The target is late endosomal/lysosomal adaptor and MAPK and MTOR activator 5 from Schistosomatidae, or possibly one domain of it. Its sequence is: METKLLGNLSRVSSNPKVTAVQCIDSDGLCIASHGTVNDQTAGVLSSIYKHAAGIEESSESPVLIIEFESKSSILCEVYGVLTVVHKNQ

The site spans a helix, the loop that follows it and a largely hydrophobic face of β-strands. The binder is a 123-residue nanobody, starting from this sequence: QVQLVESGGGMVQPGGSLRLSCAASGFTFSNYDMHWVRRAPGKGPEWVSTIDNKRGPPYYADSVKGRFTISRDNAKNTLYLQMNSLKPEDTALYYCAKDDDEYYYDFFEYDYWGQGTQVTVSS

On the target, Asn8, Arg11 and Val12 lie in the helix, Asn15 to Val18 in the loop, and Ile65, Ile74, Val78, Thr83, Val85 and Lys87 in the strands. Below, residues belong to the nanobody unless marked as the target's, and numbering is sequential rather than by an antibody scheme. All structures and binding effects here are computed, not measured. Each step is compared with the template, the best design up to that point.

## Step 1: position 33

Lysine in place of Asp33, in CDR1, is predicted to be very damaging. The aspartate forms a salt bridge with target Lys17, whereas the variant cannot be placed reliably on the target. Repulsion between the two lysines is the likely cause. The starting design remains the template.

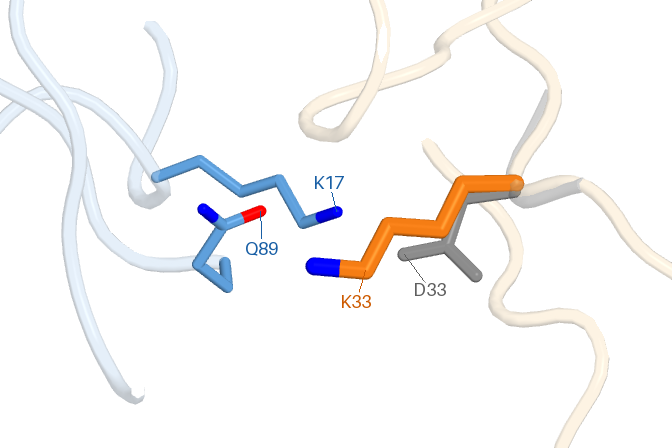
Lysine (orange) in place of Asp33 (gray), overlaid on the earlier pose, with target Lys17 and Gln89 in blue. The close-ups each come from a single predicted structure, whose polar contacts are dashed; a bond that most other predictions lack is treated as absent in the text.

## Step 2: position 107

With tryptophan in place of Phe107, in CDR3, the modelled interface improves. Both rings rest against Arg11 and Val12 of the target helix, and the tryptophan adds a backbone hydrogen bond to target Asn8. Its broader ring probably covers the helix better. Elsewhere, Asp52 and Asp99 gain salt bridges to target Lys17 and Lys87, respectively. Trp107 is carried forward.

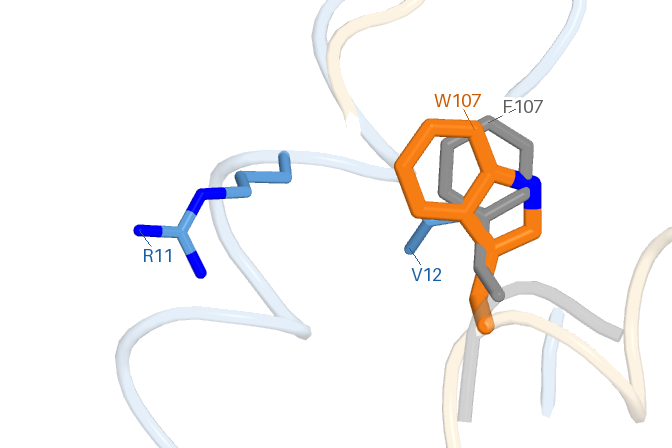
Tryptophan in place of Phe107, beside target Arg11 and Val12.

## Step 3: positions 52, 104 and 108

Glutamine in place of Asp52 in CDR2, with phenylalanine in place of Tyr104 and leucine in place of Phe108 in CDR3, comes out far ahead in the prediction. Gln52 gives up the salt bridge to target Lys17. Phe104 keeps target Ile74 and Lys87, leaves Val85 and reaches Asn15 and Val18. Leu108 touches fewer residues than the ring it replaces, but holds target Val78 and Thr83 and makes a backbone hydrogen bond to Asn8. This step alone cannot divide the credit, and all three changes enter the template.

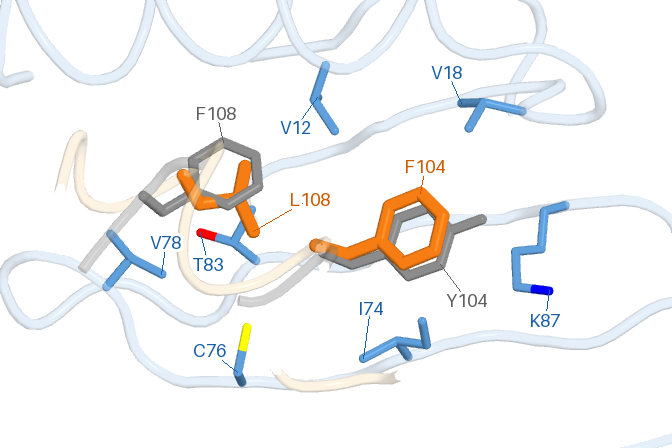
Leucine in place of Phe108 and phenylalanine in place of Tyr104, with target Val18, Ile74, Val78 and Thr83.

## Step 4: positions 35, 101 and 107

Serine in place of His35 in CDR1, with tyrosine in place of Asp101 and leucine in place of Trp107 in CDR3, is far inferior by the score. Position 35 only grazes the target either way, and position 101 trades target Ile65 for Val63 and Ile74. Leu107 keeps target Val12 and gains a backbone hydrogen bond to Asn8, but loses Arg11 and Asn15. Tyr103 also loses target Asn15. Thinner coverage of the helix and loop may explain the result.

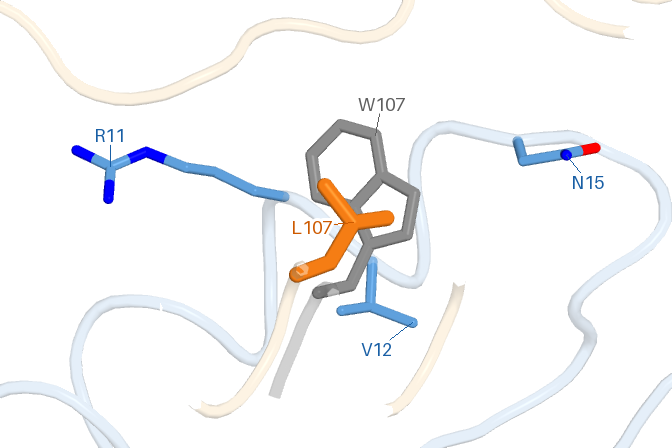
Leucine in place of Trp107, near target Arg11, Val12 and Asn15.

## Step 5: position 108

Phenylalanine in place of Leu108 is predicted to weaken binding. The ring reaches more of the groove between helix and strands, adding target Leu5, Leu9, Val12 and Val85. However, the backbone hydrogen bond to target Asn8 passes from position 108 to Trp107, and Glu109 loses its own to target Tyr79. Leucine may let CDR3 sit more comfortably, and it stays.

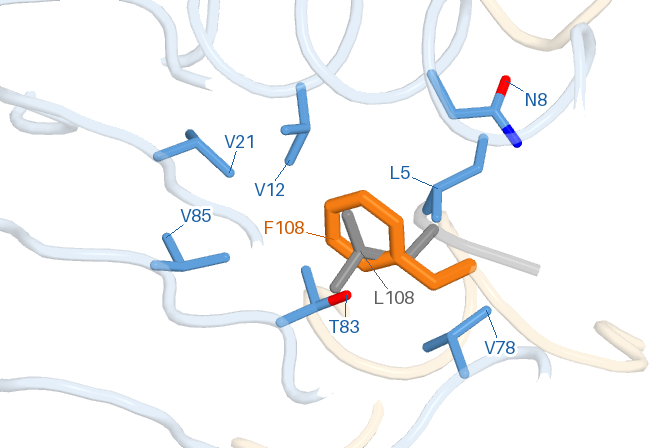
Phenylalanine in place of Leu108, among target Leu5, Asn8, Val12 and Val78.

## Step 6: position 59

Proline in place of Tyr59, in CDR2, comes out behind in the prediction. Either residue touches target Pro16, but Thr50 no longer does so in the variant. Proline restricts the backbone and lacks an amide hydrogen, so it may distort this part of the nanobody. The template keeps Tyr59.

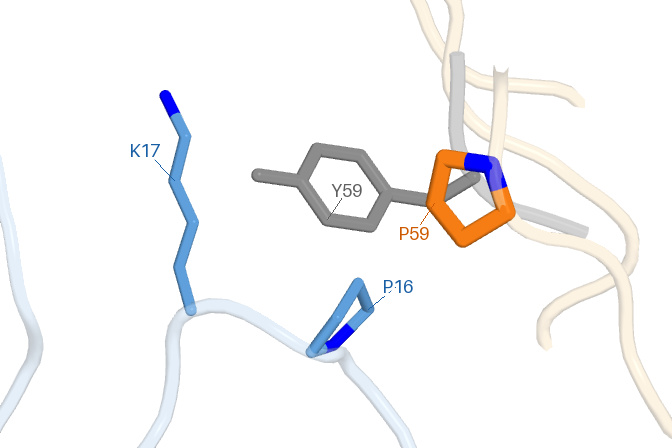
Proline in place of Tyr59, beside target Pro16 and Lys17.

## Step 7: position 104

With tryptophan in place of Phe104, the modelled interface deteriorates. The larger ring keeps the old contacts and adds target Val12 and Lys17. Meanwhile, framework Trp47 loses target Ser14, and Thr50 loses target Pro16. The extra bulk may ease neighbouring residues off the surface, and the change is dropped.

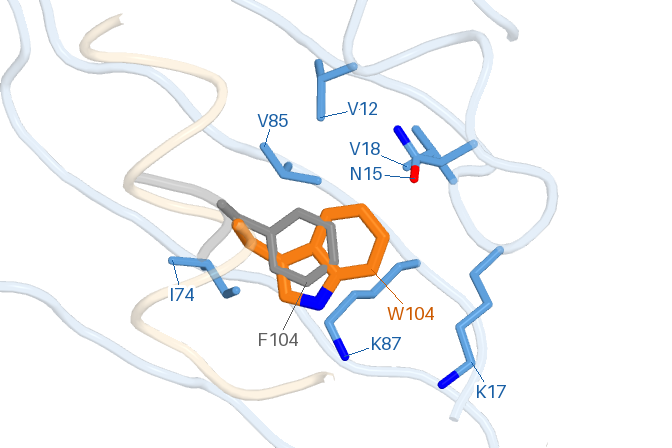
Tryptophan in place of Phe104, with target Val12, Asn15, Lys17 and Ile74.

## Step 8: position 103

Aspartate in place of Tyr103, in CDR3, is predicted to weaken binding greatly. The tyrosine lies against target Asn15 and hydrogen-bonds to it, while the variant yields no dependable model of the complex. A short, charged side chain probably cannot supply the same reach or surface.

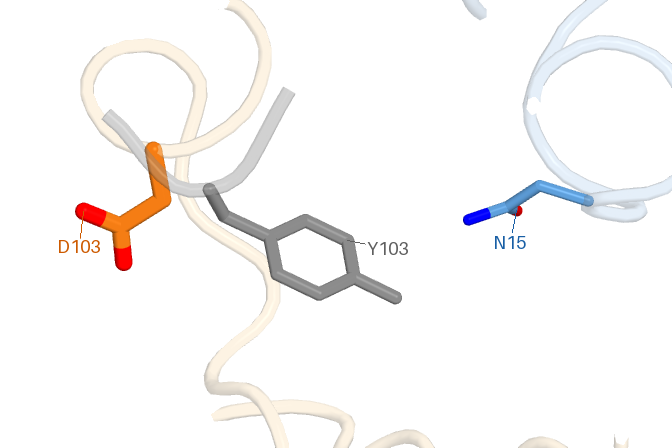
Aspartate in place of Tyr103, with target Asn15.

## Step 9: positions 107, 108 and 110

Three CDR3 changes, proline in place of Trp107, phenylalanine in place of Leu108 and glutamate in place of Tyr110, are together predicted to be highly damaging. The nanobody shifts on the target. Pro107 meets target Asn8 and Leu9 instead of Arg11, Val12 and Asn15. Phe108 lacks leucine's backbone hydrogen bond, position 110 remains peripheral, and Tyr103 lets go of target Asn15. No single change can be blamed, and none is kept.

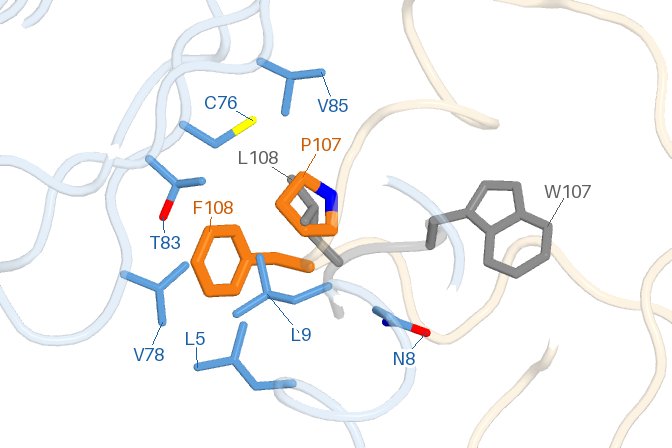
Phenylalanine in place of Leu108 and proline in place of Trp107, with target Leu5, Asn8, Leu9 and Val78.

## Step 10: positions 101, 103 and 105

Serine in place of Asp101, arginine in place of Tyr103 and phenylalanine in place of Tyr105, all in CDR3, come out far behind in the prediction. Ser101 adds target Ile74, and Phe105 spreads further across the strands. Yet the pose moves, Arg103 finds no lasting partner, and Phe104 loses target Ile74 and Lys87. As in step 8, losing the tyrosine's hold on target Asn15 is a plausible cause, though it is not isolated here.

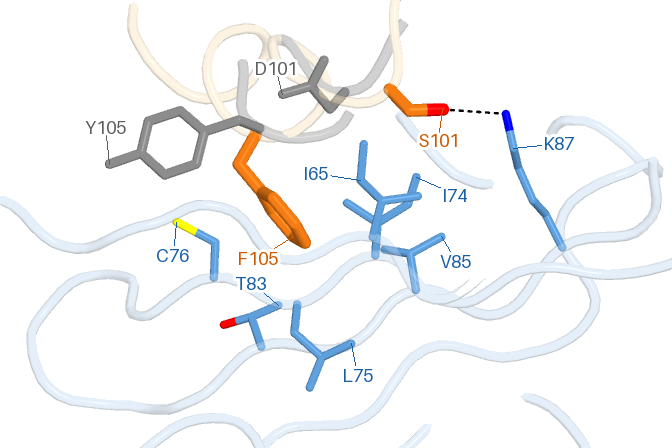
Phenylalanine in place of Tyr105 and serine in place of Asp101, with target Ile65, Ile74, Cys76 and Val85.

## Step 11: position 104

Tyrosine in place of Phe104 is predicted to strengthen binding. It retains target Asn15, Val18, Ile74 and Lys87 and adds Val85, while Asp99 gains a salt bridge to target Lys17. A ring tipped with a hydroxyl may suit this spot, where hydrophobic and polar residues meet. Tyr104 returns to the template, which suggests that the gain in step 3 comes from the other changes made there.

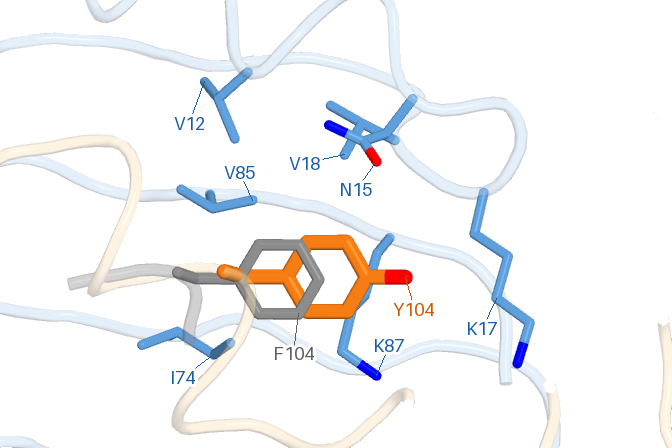
Tyrosine in place of Phe104, among target Asn15, Val18, Val85 and Lys87.

## Step 12: positions 99, 101 and 108

With histidine in place of Asp99, tryptophan in place of Asp101 and tyrosine in place of Leu108, the design is far inferior by the score. In the template, these CDR3 aspartates pair with target Lys17 and Lys87, and the leucine sits in the hydrophobic groove. The variant has no trustworthy pose, so lost charge pairing and crowding are only possible explanations.

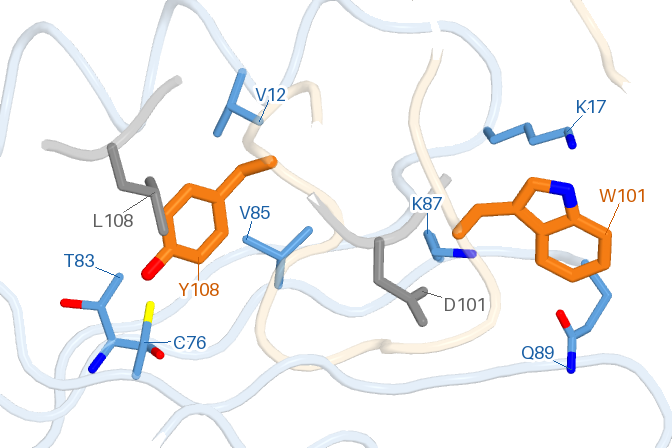
Tyrosine in place of Leu108 and tryptophan in place of Asp101, overlaid on the earlier pose with target Val12, Thr83, Val85 and Lys87.

## Step 13: position 107

Threonine in place of Trp107 makes the modelled interface deteriorate sharply. The small side chain keeps target Val12 but no longer reaches Arg11 or Asn15. Tyr103 and Tyr104 also stop packing against target Asn15, suggesting that the tryptophan supports a cluster of rings at the end of the helix. Trp107 stays.

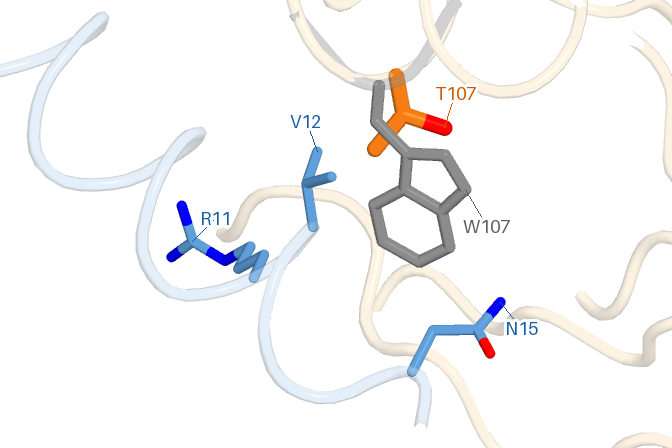
Threonine in place of Trp107, near target Arg11, Val12 and Asn15.

## Step 14: position 101

Isoleucine in place of Asp101 is predicted to be tolerated, scoring about level with the template. Both residues touch target Ile65 and Ile74. Isoleucine adds target Val63 and removes a negative charge near Glu67, but forfeits the salt bridge to Lys87. Asp99 also loses its bridge to target Lys17. Gains and losses appear to cancel, and the template keeps Asp101.

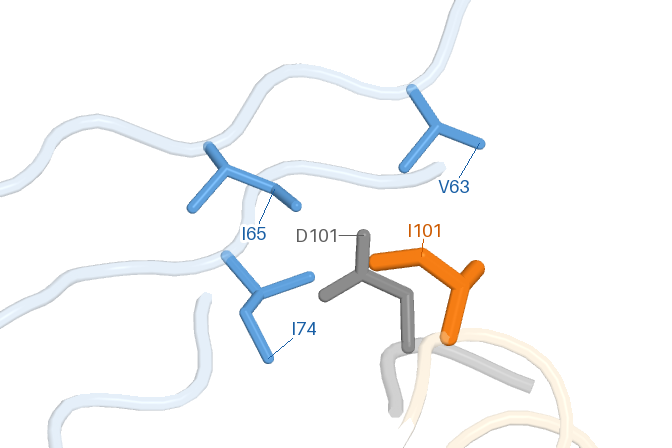
Isoleucine in place of Asp101, with the old binder overlaid on the new pose beside target Val63, Ile65 and Ile74.

## Step 15: position 108

Phenylalanine in place of Leu108, now alongside Tyr104, is predicted to be very damaging. The ring again reaches target Leu5 and Leu9, and the backbone hydrogen bond to target Asn8 again passes to Trp107. Both Tyr104 and Trp107 lose target Asn15, so accommodating the ring may pull CDR3 away from the target loop.

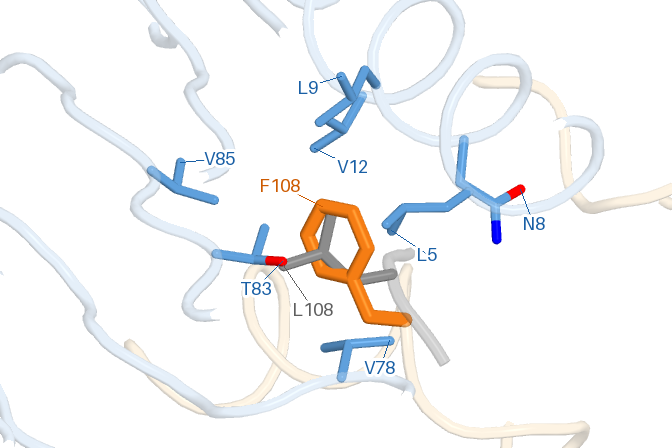
Phenylalanine in place of Leu108, with target Leu5, Asn8, Leu9 and Val85.

## Step 16: positions 105, 107 and 108

Phenylalanine in place of each of Tyr105, Trp107 and Leu108 comes out far behind in the prediction. Phe105 moves from target Val63 onto the strands, Phe107 retains only target Val12, and the backbone hydrogen bond at 108 switches from target Asn8 to Tyr79. The result agrees with the single changes at 107 and 108, leaving the effect of Phe105 unresolved.

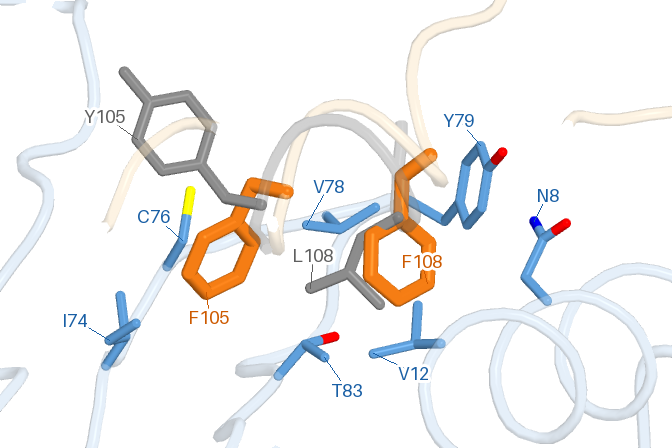
Phenylalanine in place of both Leu108 and Tyr105, with target Asn8, Ile74, Val78 and Tyr79.

The best design overall is the template from step 11: QVQLVESGGGMVQPGGSLRLSCAASGFTFSNYDMHWVRRAPGKGPEWVSTIQNKRGPPYYADSVKGRFTISRDNAKNTLYLQMNSLKPEDTALYYCAKDDDEYYYDWLEYDYWGQGTQVTVSS

It differs from the start by Gln52, Trp107 and Leu108, is far superior by the score and has a confidently predicted interface.

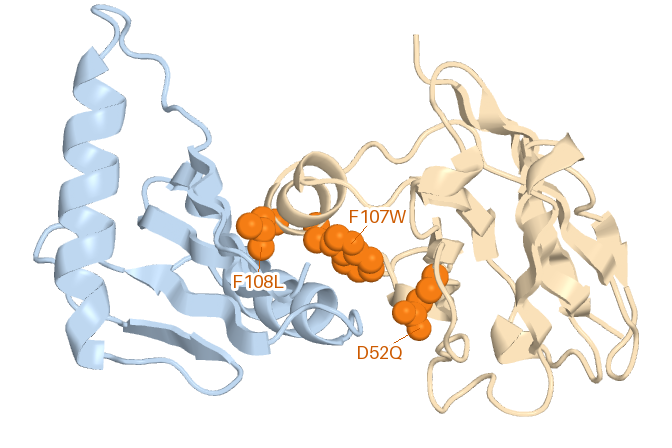
The whole final complex, with the target pale blue, the nanobody pale orange and side chains that differ from the start as orange spheres.

Against this target, the predictions favor a CDR3 that covers helix, loop and strands together. That means a broad tryptophan at 107 over target Arg11, Val12 and Asn15, and leucine rather than phenylalanine at 108 in the hydrophobic groove. Tyrosine is favored at 103, where it hydrogen-bonds to target Asn15, and at 104, where it outscores phenylalanine, which in turn outscores tryptophan. Around the target loop, the predictions favor acidic Asp33 facing target Lys17, which Asp99 also pairs with, and Tyr59 against target Pro16. Position 101 accepts aspartate or isoleucine, while Gln52 is never tested alone.

The predictions argue against lysine at 33, proline at 59, aspartate at 103, a small residue at 107 and extra bulk at 104 or 108. At those last two positions, a larger side chain can touch more of the target and still give a poorer modelled interface.